Client: The feature that catches my eye on this target is a tyrosine on a strand, in a short run with lysine, isoleucine, histidine and arginine: one aromatic ring in very basic surroundings. The target is 5-formyltetrahydrofolate cyclo-ligase from Yeguia hominis, an enzyme of folate metabolism. I have an 87-residue minibinder to set against it.
Target sequence: MKHKNIKAEKAALRSEYRALREAFPQEKKKKLDRMILQKLLTLREYERASTVFCYVSKEFEVNTIPILEHTLSSGRRLAVPHCIPGTPYMDFYEIHSLDDLAPGSFGLLEPKTEVCQKVTDLSSGLCILPGFCFDRQGYRLGYGKGYYDRFLSAFSGSSAGICYTSFVVDVLPHGYFDRCADIMVTEKYIHRLHR
Starting binder: DDDEPNLILNDDSPVEWTDNEIELAEVLQRLNPRFDFELEFDEDDTEEEIERNRRHMMAVIRDELEGMEGLDFERDEEGEIVRVRER

Consultant: That tyrosine is the target's Tyr189, within the strand Tyr189 to Arg192. The binder lays its own strand, residues 36 to 39, alongside it, and a helix, roughly residues 49 to 63, covers the neighbouring loops. Bear in mind that the structures and the binding changes alike are a computational model's predictions, not observations. Each substitution is judged against the running best, which is the starting binder for now.

Client: The first round combines tyrosine in place of Asp1, phenylalanine in place of Glu38 and threonine in place of Asp44. In the binder, Asp1 has no steady contact, Glu38 pairs backbone to backbone with the target's Ile190, and Asp44 forms a salt bridge with the target's Lys31. What happens to binding?

Consultant: It is predicted to stay about where it is, so the running best is unchanged. Phe38 only grazes the target's Lys188, Tyr189 and Ile190, and Thr44 keeps a hydrogen bond to Lys31 in place of the salt bridge. Small losses and gains may cancel, but the three changes can't be separated.

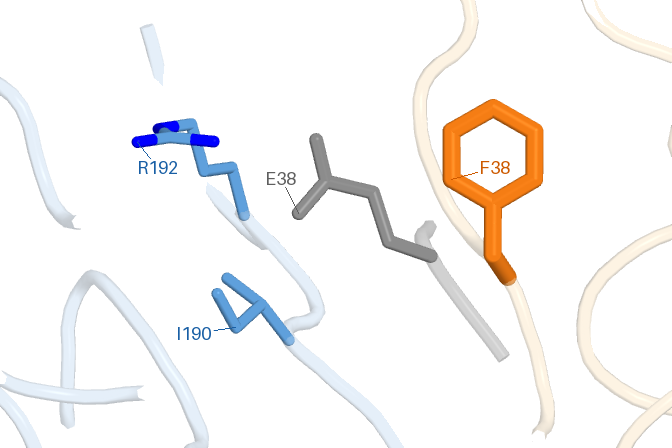
Phenylalanine in place of Glu38 near the target's Ile190 and Arg192, with the old side chain gray, the new one orange and the target's residues blue. These views use one predicted model apiece and draw its polar contacts as dashes; some don't hold up in repeat predictions, and the text doesn't count them.

Client: Next come asparagine in place of Glu40, glutamate in place of Asp42 and glutamine in place of Glu49. Glu40 bridges to the target's Lys39 and pairs through its backbone with Lys188; Asp42 lightly touches the target's Met35 and Lys188; Glu49 bridges to the target's Lys28. In which direction does affinity shift?

Consultant: Downward, by prediction, and the running best stays. The model settles on no reliable placement for this variant, so there are no new contacts to read. Two of the changes swap an acid for a neutral amide opposite a lysine, and the lost charge pairing may be the cost, though the round doesn't isolate any one of them.

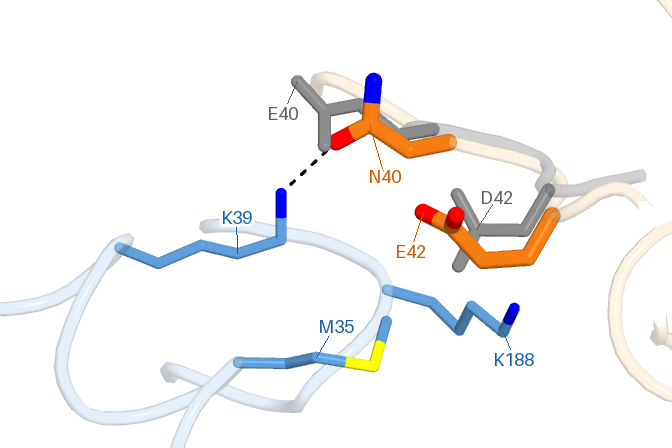
Asparagine in place of Glu40 and glutamate in place of Asp42, near the target's Met35, Lys39 and Lys188.

Client: Now a single substitution in the binder's helix: proline in place of Ala59, which rests against the target's Arg136. Is it deleterious?

Consultant: Yes, it is predicted to be, and Ala59 stays. Again the model gives no dependable position for the variant. Proline generally disrupts the middle of a helix, so the helix itself probably suffers.

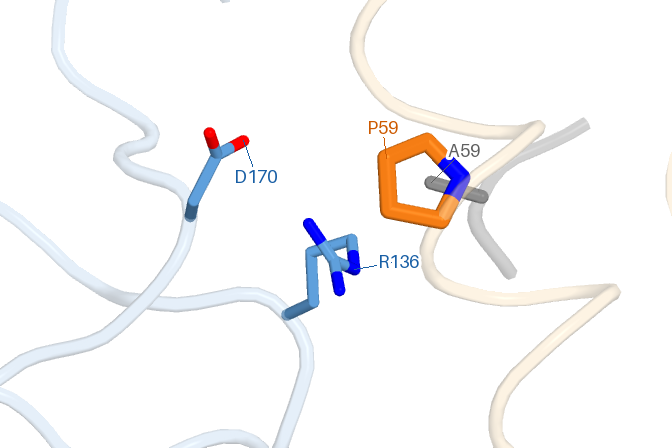
Proline in place of Ala59, laid onto the earlier design's pose, with the target's Arg136 and Asp170.

Client: Leucine in place of Arg52, also on the helix. Arg52 hydrogen-bonds to the target's Thr165 and lies against Ser166. Would this damage the interface?

Consultant: Binding is predicted to suffer, so the arginine remains. The modelled complex has no trustworthy arrangement here either. Leucine can't form hydrogen bonds through its side chain, which is a likely handicap beside a threonine and a serine.

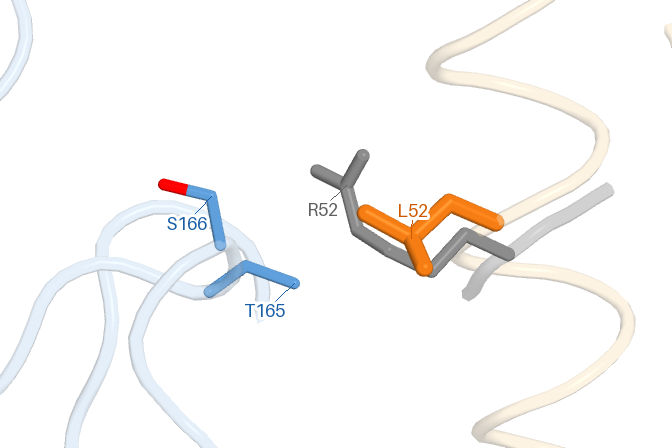
Leucine in place of Arg52, near the target's Thr165 and Ser166.

Client: One helical turn on, valine in place of His56. The histidine packs against the target's Arg136 and Tyr189 and hydrogen-bonds to that tyrosine. Upgrade or downgrade?

Consultant: A downgrade, by prediction, and His56 is kept. No new contacts can be read with confidence. Valine has neither an aromatic ring nor a polar group to offer the tyrosine, and that probably accounts for the loss.

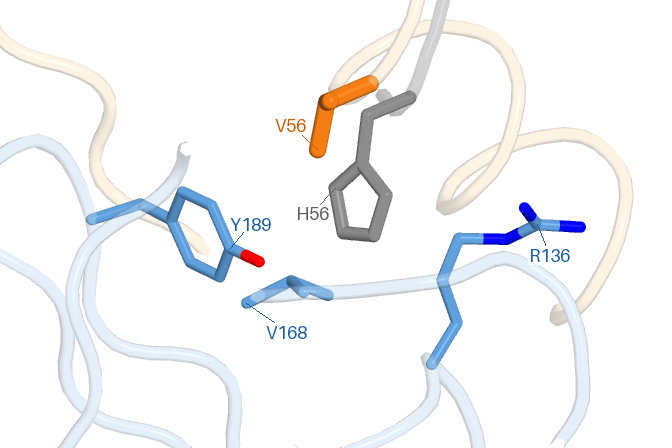
Valine in place of His56, near the target's Arg136, Val168 and Tyr189.

Client: Back to the binder's strand, with arginine in place of Glu38, this time alone. The glutamate's listed contact is the backbone pairing with the target's Ile190. What happens to binding?

Consultant: It is predicted to improve, and Arg38 joins the running best. The backbone pairing with Ile190 survives. The new side chain comes close to the target's Arg192, a like charge that should be unhelpful, so the contacts don't explain the gain.

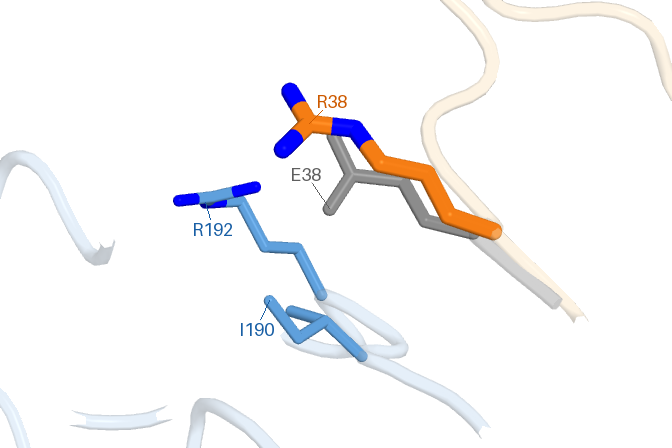
Arginine in place of Glu38, near the target's Ile190 and Arg192.

Client: On that new background, threonine in place of Asn53. The asparagine, on the binder's helix, makes light contact with the target's Thr165 and Lys188. Which way does affinity move?

Consultant: Downward, by prediction, so Asn53 stays. Thr53 does pack against Lys188, but contacts elsewhere disappear: the binder's Leu39 with Tyr189, Arg52 with Thr165, and Asp63 with Gln137. Those losses probably outweigh the gain, though why so small a change causes them is unclear.

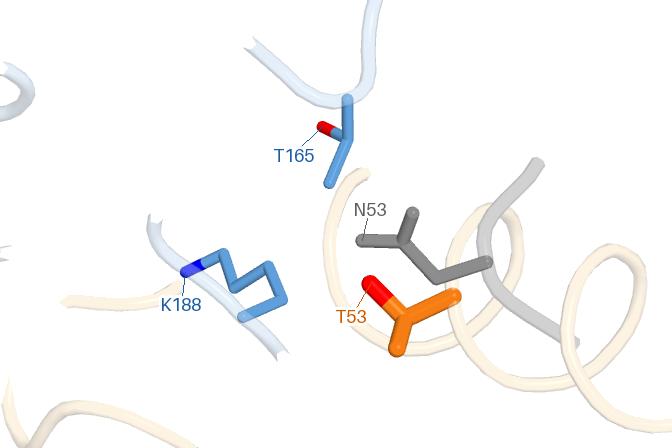
Threonine in place of Asn53, near the target's Thr165 and Lys188.

Client: Three together now: glycine in place of Asn6, alanine in place of Arg55 and tyrosine in place of Arg75. None of the three original residues has a steady contact with the target. Is the set deleterious?

Consultant: No, it is predicted to be strongly advantageous, and all three enter the running best. None of the new residues touches the target steadily either. Elsewhere, the backbone of the binder's Asp3 gains a hydrogen bond to Arg44 and Asn53 now packs on Lys188, while Asp44 loses its bridge to Lys31. Those shifts don't clearly explain so large a gain, and no single substitution can claim it.

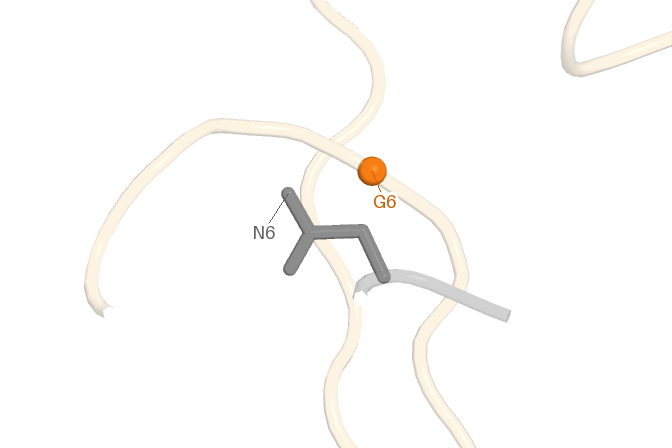
Glycine in place of Asn6, with no target residue close enough to be drawn.

Client: Leucine in place of Phe41, in the loop after the binder's strand. The phenylalanine just brushes the target's Lys188. Does the change harm the interface?

Consultant: No, binding is predicted to benefit, and Leu41 is carried forward. It packs properly on Lys188, although the binder's Asp42 gives up a salt bridge with that same lysine. The smaller, flexible leucine may simply fit better against the lysine's carbon chain.

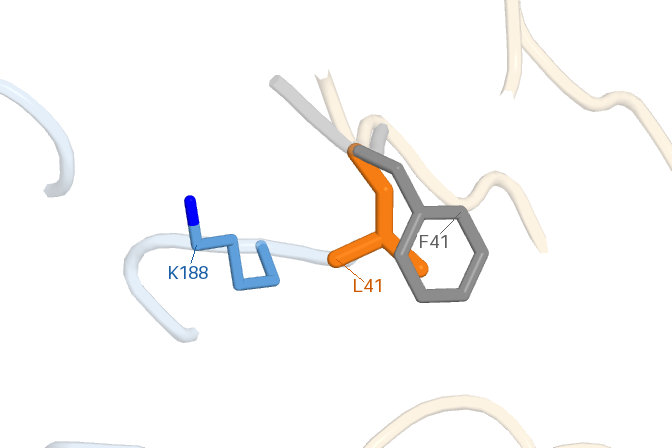
Leucine in place of Phe41, near the target's Lys188.

Client: Position 52 again, now phenylalanine in place of Arg52. The arginine still bonds to the target's Thr165 and rests on Ser166. Upgrade or downgrade?

Consultant: A downgrade, by prediction, and Arg52 holds its place. Phe52 packs on Thr165 but has no hydrogen bond to give. The binder's Glu49 also loses its bridge to Lys28, and Leu39 its packing on Tyr189. As with leucine, a greasy side chain seems a poor match for this polar spot.

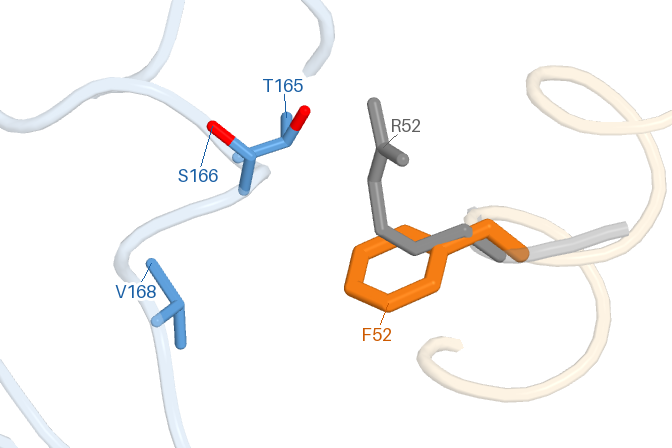
Phenylalanine in place of Arg52, near the target's Thr165, Ser166 and Val168.

Client: Glutamate in place of Ala59, then. The alanine sits against the target's Arg136, so an acid looks plausible on paper. What happens to binding?

Consultant: It is predicted to fall, so the alanine stays. Glu59 does form a salt bridge with Arg136 and packs on it as well. The contacts look richer, yet the prediction is worse, and they don't say why.

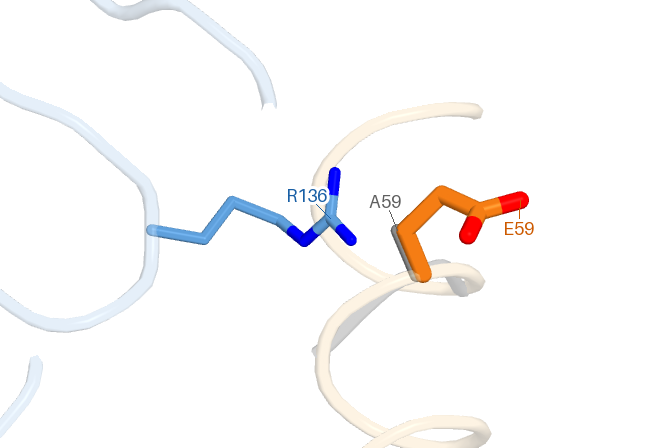
Glutamate in place of Ala59, near the target's Arg136.

Client: Tryptophan in place of Asp63, further along the helix. The aspartate bridges to the target's Arg136 and hydrogen-bonds to Gln137. In which direction does affinity go?

Consultant: Sharply downward, by prediction, and Asp63 remains. Trp63 packs on Gln137, while the binder's Asp42 regains its bridge to Lys188 and His56 gains a hydrogen bond to Arg136. None of that makes up the difference. Losing the negative charge facing Arg136 is the likeliest reason.

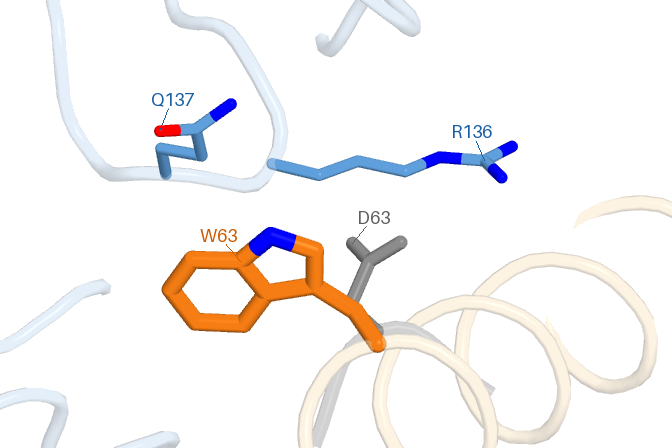
Tryptophan in place of Asp63, near the target's Arg136 and Gln137.

Client: Another triple: lysine in place of Arg34, isoleucine in place of Arg38 and isoleucine in place of Leu39. Arg34 packs on the target's His194 and bonds to it through its backbone; Arg38 pairs with Ile190; Leu39 packs on Lys188 and Tyr189. Is this deleterious?

Consultant: Yes, strongly so, by prediction, and none of it is kept. Lys34 loses its steady contact, Ile38 barely reaches the target, and Ile39 keeps Tyr189 but not Lys188, which Leu41 also gives up. The broad loss of contact along the strand fits the result, but blame can't be divided among the three.

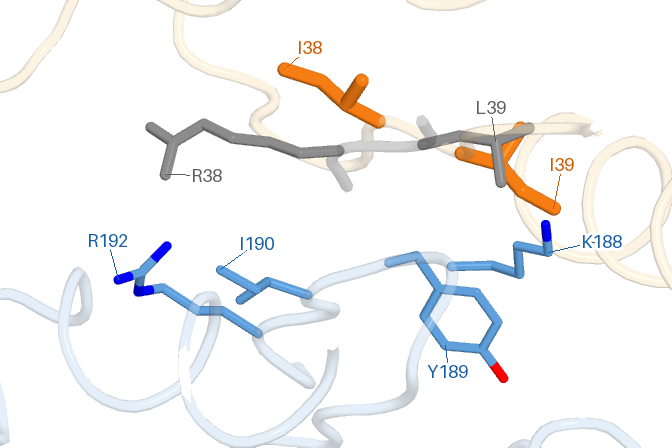
Isoleucine in place of Arg38 and of Leu39, near the target's Lys188, Tyr189, Ile190 and Arg192.

Client: Histidine in place of Phe37, mid-strand in the binder. The phenylalanine packs on the target's Tyr189 and His191. Does the swap damage the interface?

Consultant: Binding is predicted to suffer badly, so Phe37 stays. The model finds no reliable pose for the variant. Histidine is still aromatic but smaller and more polar, so it probably gives up much of the greasy contact.

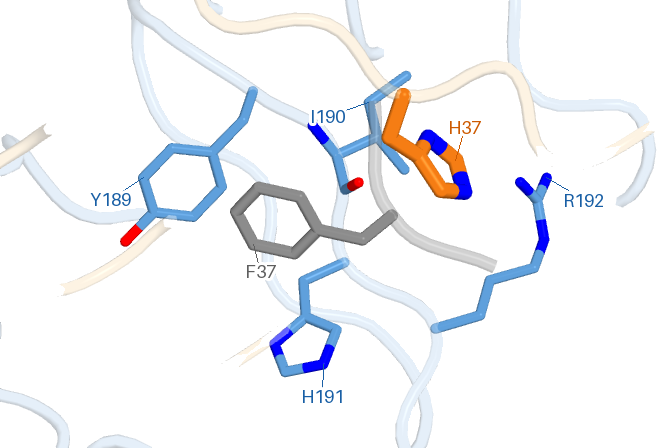
Histidine in place of Phe37, near the target's Tyr189, Ile190, His191 and Arg192.

Client: Arginine in place of Asp3, near the binder's start. The aspartate makes slight contact with the target's Arg44 and Arg48. Upgrade or downgrade?

Consultant: Neither; the prediction is a sideways move, and Asp3 is retained. Arg3 comes near the target's Arg192, a like charge, yet no clear penalty follows. The original contact is slight, so there is probably little to lose.

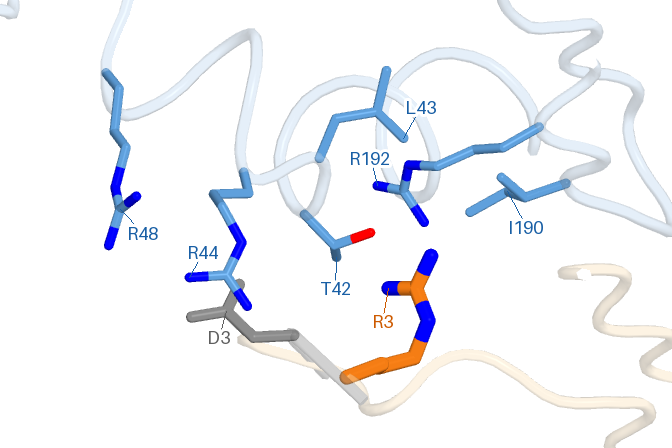
Arginine in place of Asp3, near the target's Thr42, Leu43, Arg44, Arg48, Ile190 and Arg192.

Client: Which design stands at the end?

Consultant: The one carrying Arg38, Gly6, Ala55, Tyr75 and Leu41. It is predicted to bind far better than the starting binder, with a confidently modelled interface.
Final binder: DDDEPGLILNDDSPVEWTDNEIELAEVLQRLNPRFDFRLELDEDDTEEEIERNRAHMMAVIRDELEGMEGLDFEYDEEGEIVRVRER

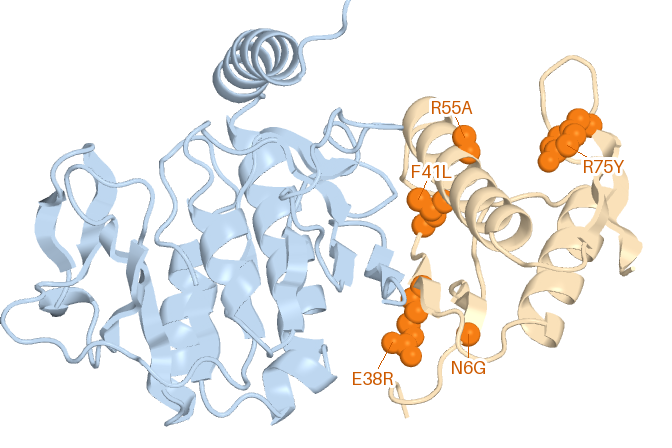
The whole final complex, target pale blue and binder pale orange, with the side chains that differ from the start as orange spheres.

Client: So what does this target want from a binder?

Consultant: The predictions favor a strand laid along Tyr189 to Arg192, with a large, greasy aromatic at position 37 against Tyr189 and His191. At 38, arginine is favored over glutamate, for reasons the contacts don't show. Leucine suits 41, against Lys188. Leu39 also packs there, but it is changed only within a losing group, so its own weight is uncertain.

On the helix, the predictions favor arginine at 52, where both leucine and phenylalanine do worse, histidine at 56 beside Tyr189, and asparagine over threonine at 53. Position 63 wants an acid facing Arg136. Glu40 and Glu49 sit opposite lysines and are probably worth keeping, though they are tested only together.

Avoid greasy replacements at 52 and 63, and avoid proline at 59. Don't add acids just because the surface is basic, either: glutamate at 59 gains a salt bridge and is still predicted to bind worse than alanine. Finally, look beyond the contact surface, since the changes at 6, 55 and 75 are jointly predicted to help greatly without touching the target.